# Nanobody variants against a Verrucomicrobiota toxin-antitoxin protein

The target was the cytotoxic translational repressor of a toxin-antitoxin stability system from Verrucomicrobiota.

Target sequence: MYQVNFSDQAMRALGKLPTLEQMEVVEAFSSLTPEDLLAGRSDLGSVRRAGHTYHRLRVGEFRIYFEAKEGSLMAHYVLHRHTFADFAFRSHLPFADDEERLEQEGGFWKYLDEPKP

Starting nanobody, numbered sequentially along the chain: EVQLVESGGGLVKPGGSLRLSCAASGFTLSPYLMAWFRQAPGKEREFVSKIMNGGDTDYADSVKGRFTISRDNAKNSLYLQMNSLRAEDTAVYYCARLVLTRYTAQIIWGQGTLVTVSS

The predicted pose of the binder on its target:
Amino acid sequence: MYQVNFSDQAMRALGKLPTLEQMEVVEAFSSLTPEDLLAGRSDLGSVRRAGHTYHRLRVGEFRIYFEAKEGSLMAHYVLHRHTFADFAFRSHLPFADDEERLEQEGGFWKYLDEPKP
Amino acid sequence: EVQLVESGGGLVKPGGSLRLSCAASGFTLSPYLMAWFRQAPGKEREFVSKIMNGGDTDYADSVKGRFTISRDNAKNSLYLQMNSLRAEDTAVYYCARLVLTRYTAQIIWGQGTLVTVSS
């Protein structure tokens, strides 16, 4: 359905996952359809920033942060729930007790748009 | 049509052995990461073993030393040799193919074969 693309962080994160979790994340992400992104699915969230729409998919303890453009998906980050606060701390984003609060912070999404080395 | 079909499951006593087979059709096994998973009644699916493109293998701790994954490219088949079977090995066993690159993500699952380890 969509052509999938993965950032360097997403590929490294997937490569470090135990095989079962890797396959579950891949299956959930690669099976997304345009209809899924329009529906109010409980495992999906979105926010609009500076003309971009960013999405989050929950798969077990993992979160995939991505964009959808022109028939493709770009996975920016694959994050484990337990390391979410550590990611926010190291990224100089506001420390948040829950992911919905962090996802509402503009700094988090801006960090996702920055070029990587 | 791309398919994986498992066979070789059955009833076996503790301490016994079984060999599972996974026949691939519609593609050739050799360039892909292939894996075995299992799911016991009432439990989540768990990793058992994988064999990578280069032939390197990996195993869940619970099966190391007892299970051996292998493939036979001439028969286009993946195998799981299970020795020293225990009651906790009772599960439906699934064969799977994973493709993951920067631009491609795909999983193919088999339908599963039941292994029961009981007195």

All structures here were modelled, and every effect on binding was predicted rather than measured.

## 1. L100F and R102N

L100F with R102N was predicted to reduce affinity sharply compared with the starting design, the first baseline. In the binder's CDR3 loop, L100 had nestled among target F6, M11, L14, Q22 and V26, while R102 had paired backbones with target F6 and formed a salt bridge to D8.

The variant could not be placed reliably on the target. Phenylalanine may have crowded the leucine's pocket, and asparagine lacked the charge for a salt bridge, but the two effects could not be separated.

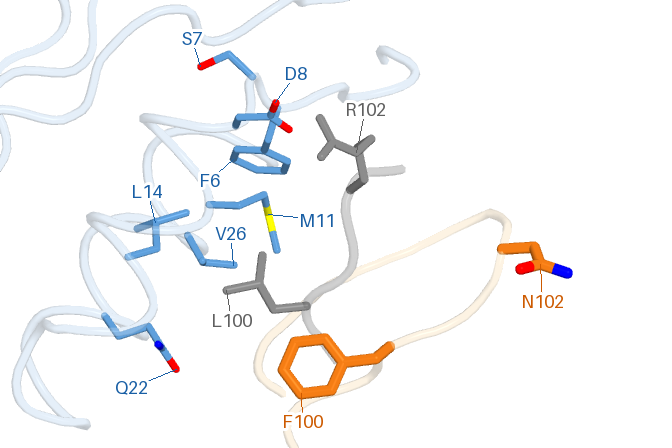
L100F and R102N overlaid on the baseline pose near target F6, D8, M11 and L14, with old side chains gray, new ones orange and target residues blue. In every panel, a dashed line is a polar contact in that particular model; a bond that most other predictions lack is treated as absent in the text.

## 2. A105G

The call for A105G was that predicted binding went down. Binder A105, in CDR3, had rested against target F6, and the glycine variant had no dependable binding geometry. Removing the methyl group may have cost packing or loosened the loop in this sequence context. The start remained the baseline.

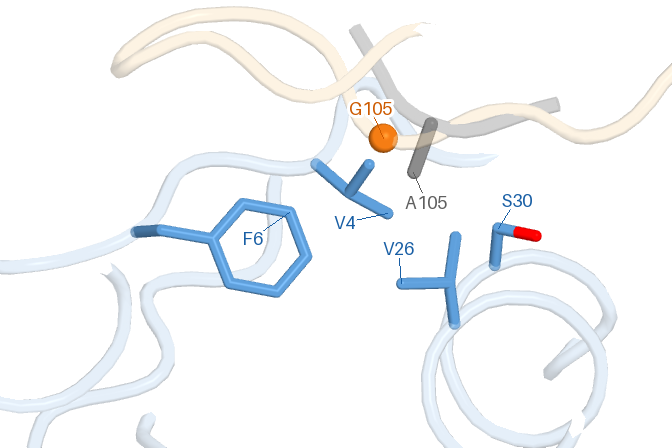
A105G beside target V4, F6, V26 and S30.

## 3. T104S and A105G

With T104S and A105G together, modelled binding rose. Binder T104 had grazed target V4, and S104 lightly touched both V4 and F6. G105 exchanged the alanine's packing against target F6 for a backbone hydrogen bond to target S30. Elsewhere, binder F37 lost its packing against target T19.

Only T104S distinguished this from design 2, so serine made the difference when glycine was present. Perhaps removing threonine's branch let the flexible loop settle closer to the target. Both replacements entered the baseline.

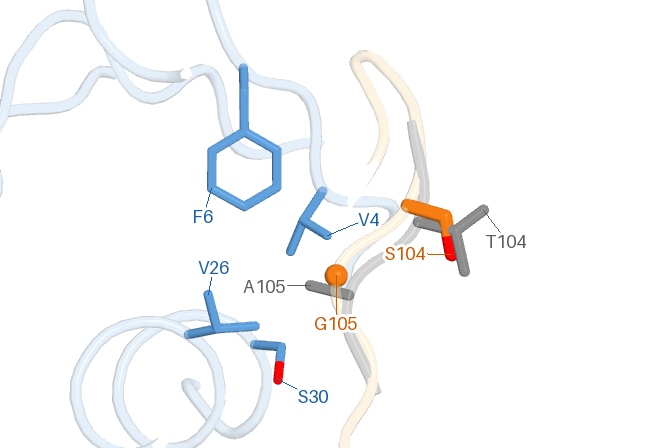
T104S and A105G with target V4, F6, V26 and S30.

## 4. R102Y, Q106K and I107Y

The binder with R102Y, Q106K and I107Y was expected to bind far less avidly than the baseline. Of these CDR3 residues, R102 had paired with target D8, Q106 had only brushed V26, and I107 had lain against the target helix at M23, V26 and E27. No trustworthy pose emerged. The lost positive charge at 102 and a bulky ring at 107 were both plausible causes.

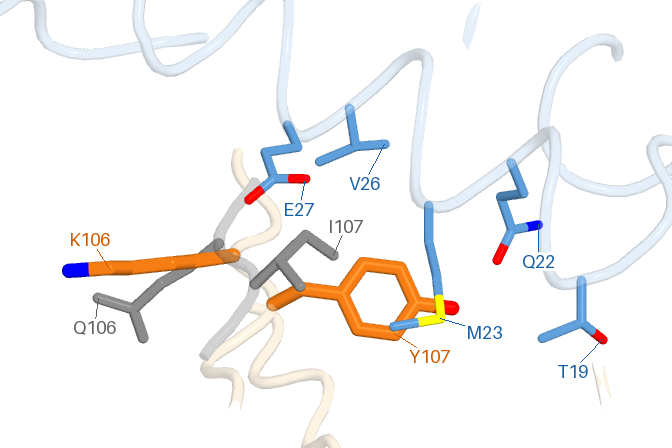
I107Y and Q106K superimposed on the baseline pose near target M23, V26 and E27.

## 5. T101F

In the prediction, the T101F form performed far worse than the baseline. Binder T101 had made only glancing contact with target F6 and M11, yet this single replacement left the complex uncertain. Such light contacts did not explain the loss, which suggested that threonine helped shape CDR3.

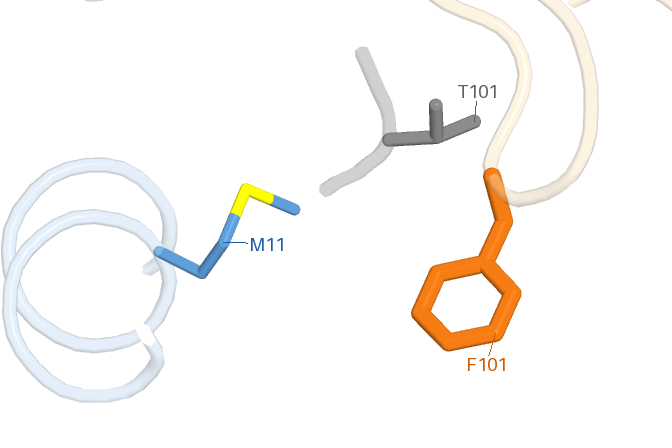
T101F laid onto the baseline pose beside target M11.

## 6. T101V, Y103L and G105L

Together, T101V, Y103L and G105L were predicted to weaken affinity greatly relative to the baseline. Binder T101 had skimmed target F6 and M11, while Y103 and G105 had made backbone hydrogen bonds to target Q3 and S30, respectively. The new contacts could not be established. Leucine might not have fitted where glycine approached the helix, although either other replacement could have been responsible.

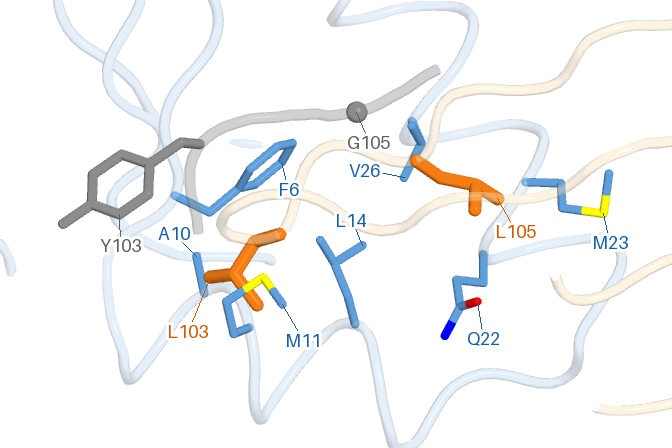
G105L and Y103L on the baseline pose, with target F6, M11, L14 and V26.

## 7. T101V

For T101V alone, the computed call was that binding fell steeply. The light contacts of binder T101 with target F6 and M11 gave way to an uncertain pose. Valine is nearly threonine's shape but has a methyl in place of the hydroxyl, so that hydroxyl may have supported the loop. This replacement could have sufficed for the loss in design 6.

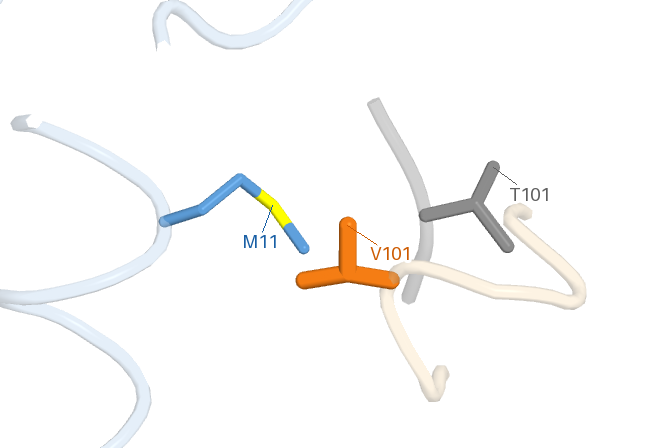
T101V overlaid on the baseline pose near target M11.

## 8. M52E

M52E was tried, and binding rose according to the model. Neither methionine nor glutamate at this binder CDR2 position kept a consistent contact with the target, so contacts did not explain the gain. An indirect effect of the added charge or polarity was possible. E52 was carried forward with S104 and G105.

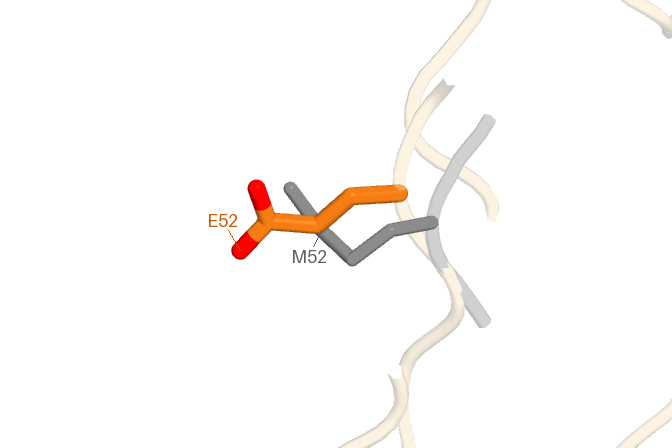
M52E, with no target residue close enough to be drawn.

## 9. Y103L, S104V and I107W

With Y103L, S104V and I107W, the binder was expected to hold the target much less avidly than the baseline did. In that baseline, binder Y103 and S104 had made backbone hydrogen bonds to target strand residues Q3 and V4, and I107 had covered M23, V26 and E27. The variant's placement was unreliable. Tryptophan may have been too large against the helix, and valine restored a branch at 104.

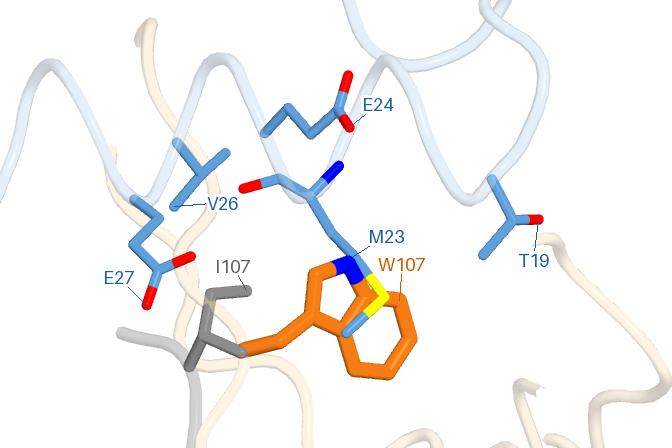
I107W superimposed on the baseline pose by target M23, V26 and E27.

## 10. K50Q, Y103L and I107L

The form carrying K50Q, Y103L and I107L fared far worse than the baseline in predicted binding. In binder CDR2, Q50 kept the lysine's hydrogen bond and packing with target T19. The backbone hydrogen bond at binder position 103 moved from target Q3 to N5, and L107 retained packing against target E27 but lost M23 and V26.

Elsewhere, binder L33 and A35 gained packing against target T19 and M23, respectively, while binder F47 lost T19 and L100 lost Q22. This suggested a less favorable seating on the helix, which could not be assigned to any one replacement.

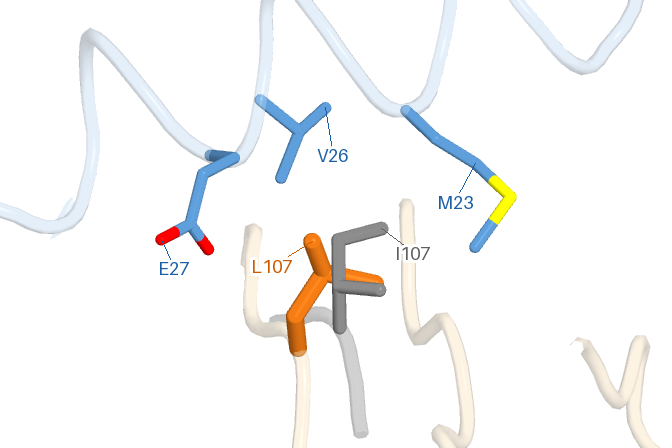
I107L next to target M23, V26 and E27.

## 11. T101L and I107M

T101L plus I107M was predicted to cut affinity heavily compared with the baseline. Binder T101 had lightly met target F6 and M11, and I107 had pressed against M23, V26 and E27. No convincing arrangement replaced those contacts. Losing the hydroxyl at 101 fitted the earlier results, leaving methionine's own effect unknown.

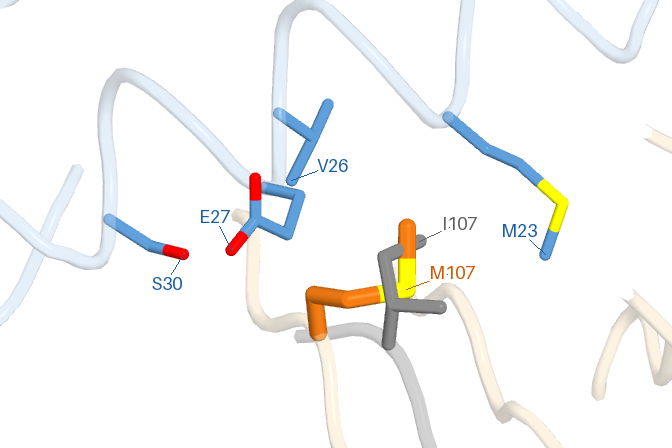
I107M with target M23, V26, E27 and S30.

## 12. S30G, V99E and I107A

The call for binder replacements S30G, V99E and I107A was that predicted binding went up. Position 30, in CDR1, had no persistent target contact before or after, and E99 grazed target V26 as valine had. The smaller A107 still packed against target M23 and E27 but gave up V26.

Binder A96 gained packing against target M23, and W109 against L20. Meanwhile, binder L100 lost its packing with Q22, and Y103 its hydrogen bond to Q3. Alanine may have let the helix settle nearer its neighbors on the binder, though its contribution was not isolated. All three replacements joined the baseline.

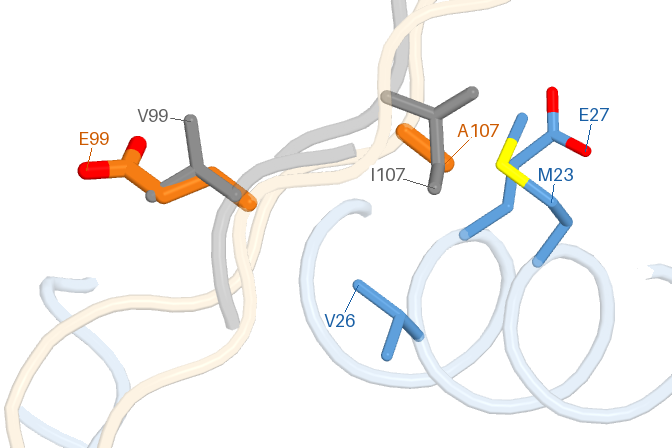
I107A and V99E near target M23, V26 and E27.

## 13. T101L and S104V

When T101L and S104V were tried, modelled binding dropped sharply. Binder T101 had brushed target F6 and M11, and S104 had brushed V4 and F6. The variant found no well-defined position. Both replacements exchanged a small hydroxyl-bearing side chain for a larger hydrophobic one, possibly distorting the loop beside the target strand.

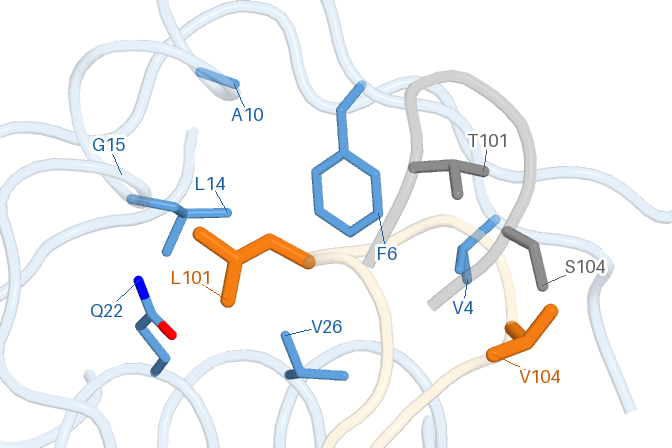
T101L and S104V laid onto the baseline pose near target V4, F6, L14 and V26.

## 14. A107P

The A107P binder was expected to bind far less avidly than the baseline. Binder A107 had sat against target M23 and E27, whereas proline's contacts remained uncertain. Proline restricts the backbone and removes its amide hydrogen, either of which could have disturbed the end of CDR3.

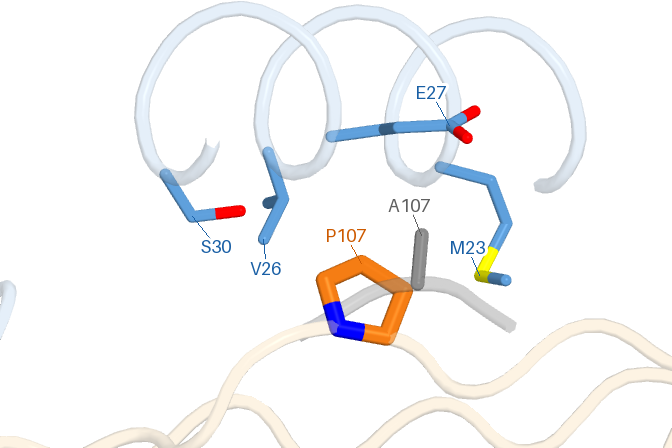
A107P beside target M23, V26, E27 and S30.

## 15. Y103H

The Y103H form performed about on a par with the baseline in the prediction. Binder Y103 had lightly touched target Q3, V4 and N5, and H103 made a hydrogen bond to N5. Another polar ring thus seemed acceptable, but the new bond brought no clear benefit. The baseline kept tyrosine.

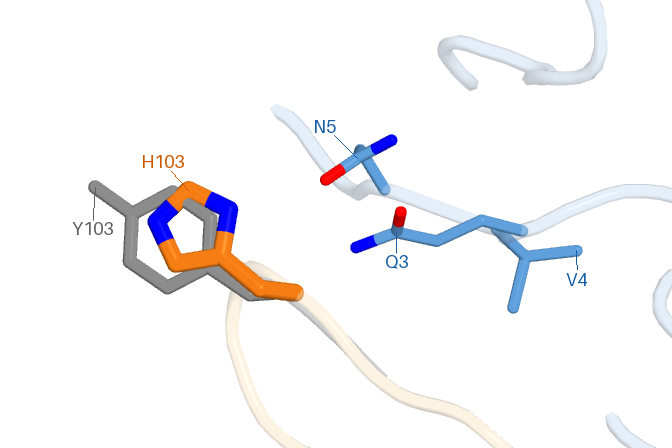
Y103H alongside target Q3, V4 and N5.

## 16. R97L, T101Y and S104F

R97L, T101Y and S104F were together predicted to leave affinity far below the baseline's. All three binder residues had made only marginal contacts: R97 with target M23, T101 with F6 and M11, and S104 with V4 and F6. The resulting complex was poorly defined. Large rings at 101 and 104 may have disrupted the loop, and R97L could not be judged separately.

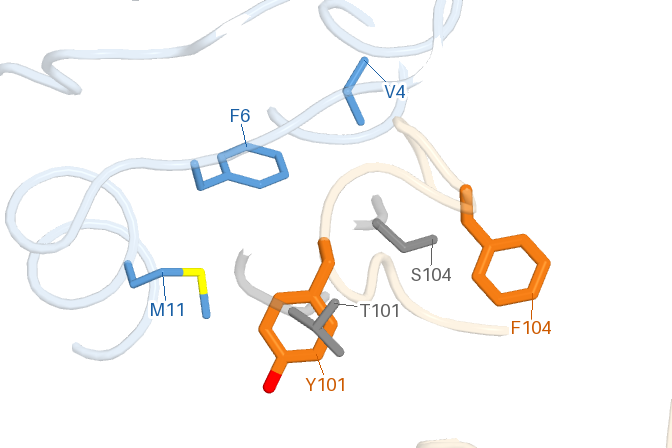
T101Y and S104F overlaid on the baseline pose with target V4, F6 and M11.

## 17. L98M, L100Y and G105M

For L98M, L100Y and G105M, the call was a large fall in predicted binding. Binder L98 had packed against target Q22, M23 and V26, and L100 against F6, M11, L14 and V26. G105 had just reached target V4, F6, V26 and S30. With no reliable new pose, crowding at 100 and 105 was only a possible explanation. The baseline stood.

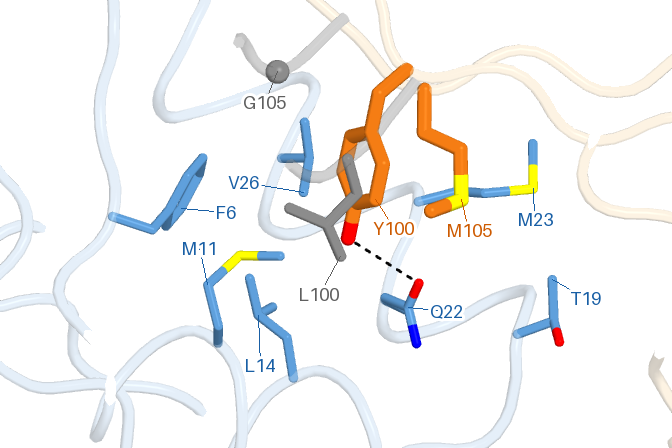
L100Y and G105M among target F6, M11, L14, M23 and V26.

## The best design and what the predictions favored

Design 12 was best overall, with predicted binding far better than the start's. It carried S30G, M52E, V99E, T104S, A105G and I107A, and its interface was modelled with confidence.

Final sequence: EVQLVESGGGLVKPGGSLRLSCAASGFTLGPYLMAWFRQAPGKEREFVSKIENGGDTDYADSVKGRFTISRDNAKNSLYLQMNSLRAEDTAVYYCARLELTRYSGQAIWGQGTLVTVSS

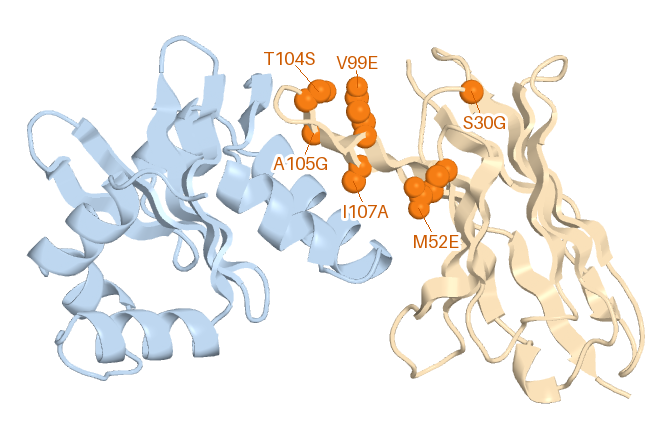
The final complex, with the target pale blue, the binder pale orange and side chains that differ from the start as orange spheres.

The predictions favored a hydrophobic binder surface against the target helix from T19 to E27, supplied by framework F37, F47 and W109 and CDR3 A96, L98 and A107. Binder L100 reached the hydrophobic patch of target F6, M11, L14 and V26. Polar anchors completed the interface: binder K50 and W109 donated hydrogen bonds to target T19 and E27, and positively charged R102 paired with target D8 while bonding to the backbone of F6.

Around these contacts, the preferred CDR3 had small side chains: threonine at 101, serine at 104 paired with glycine at 105, and alanine at 107, the last seen only with accompanying replacements. Position 103 accepted tyrosine or histidine, and glutamate was preferred to methionine at 52 without steady target contact. The clearest things to avoid were hydrophobic replacements of T101 and proline at 107. On the weaker evidence of combined replacements, the predictions also disfavored losing R102 or adding bulk at 100, 104, 105 or 107.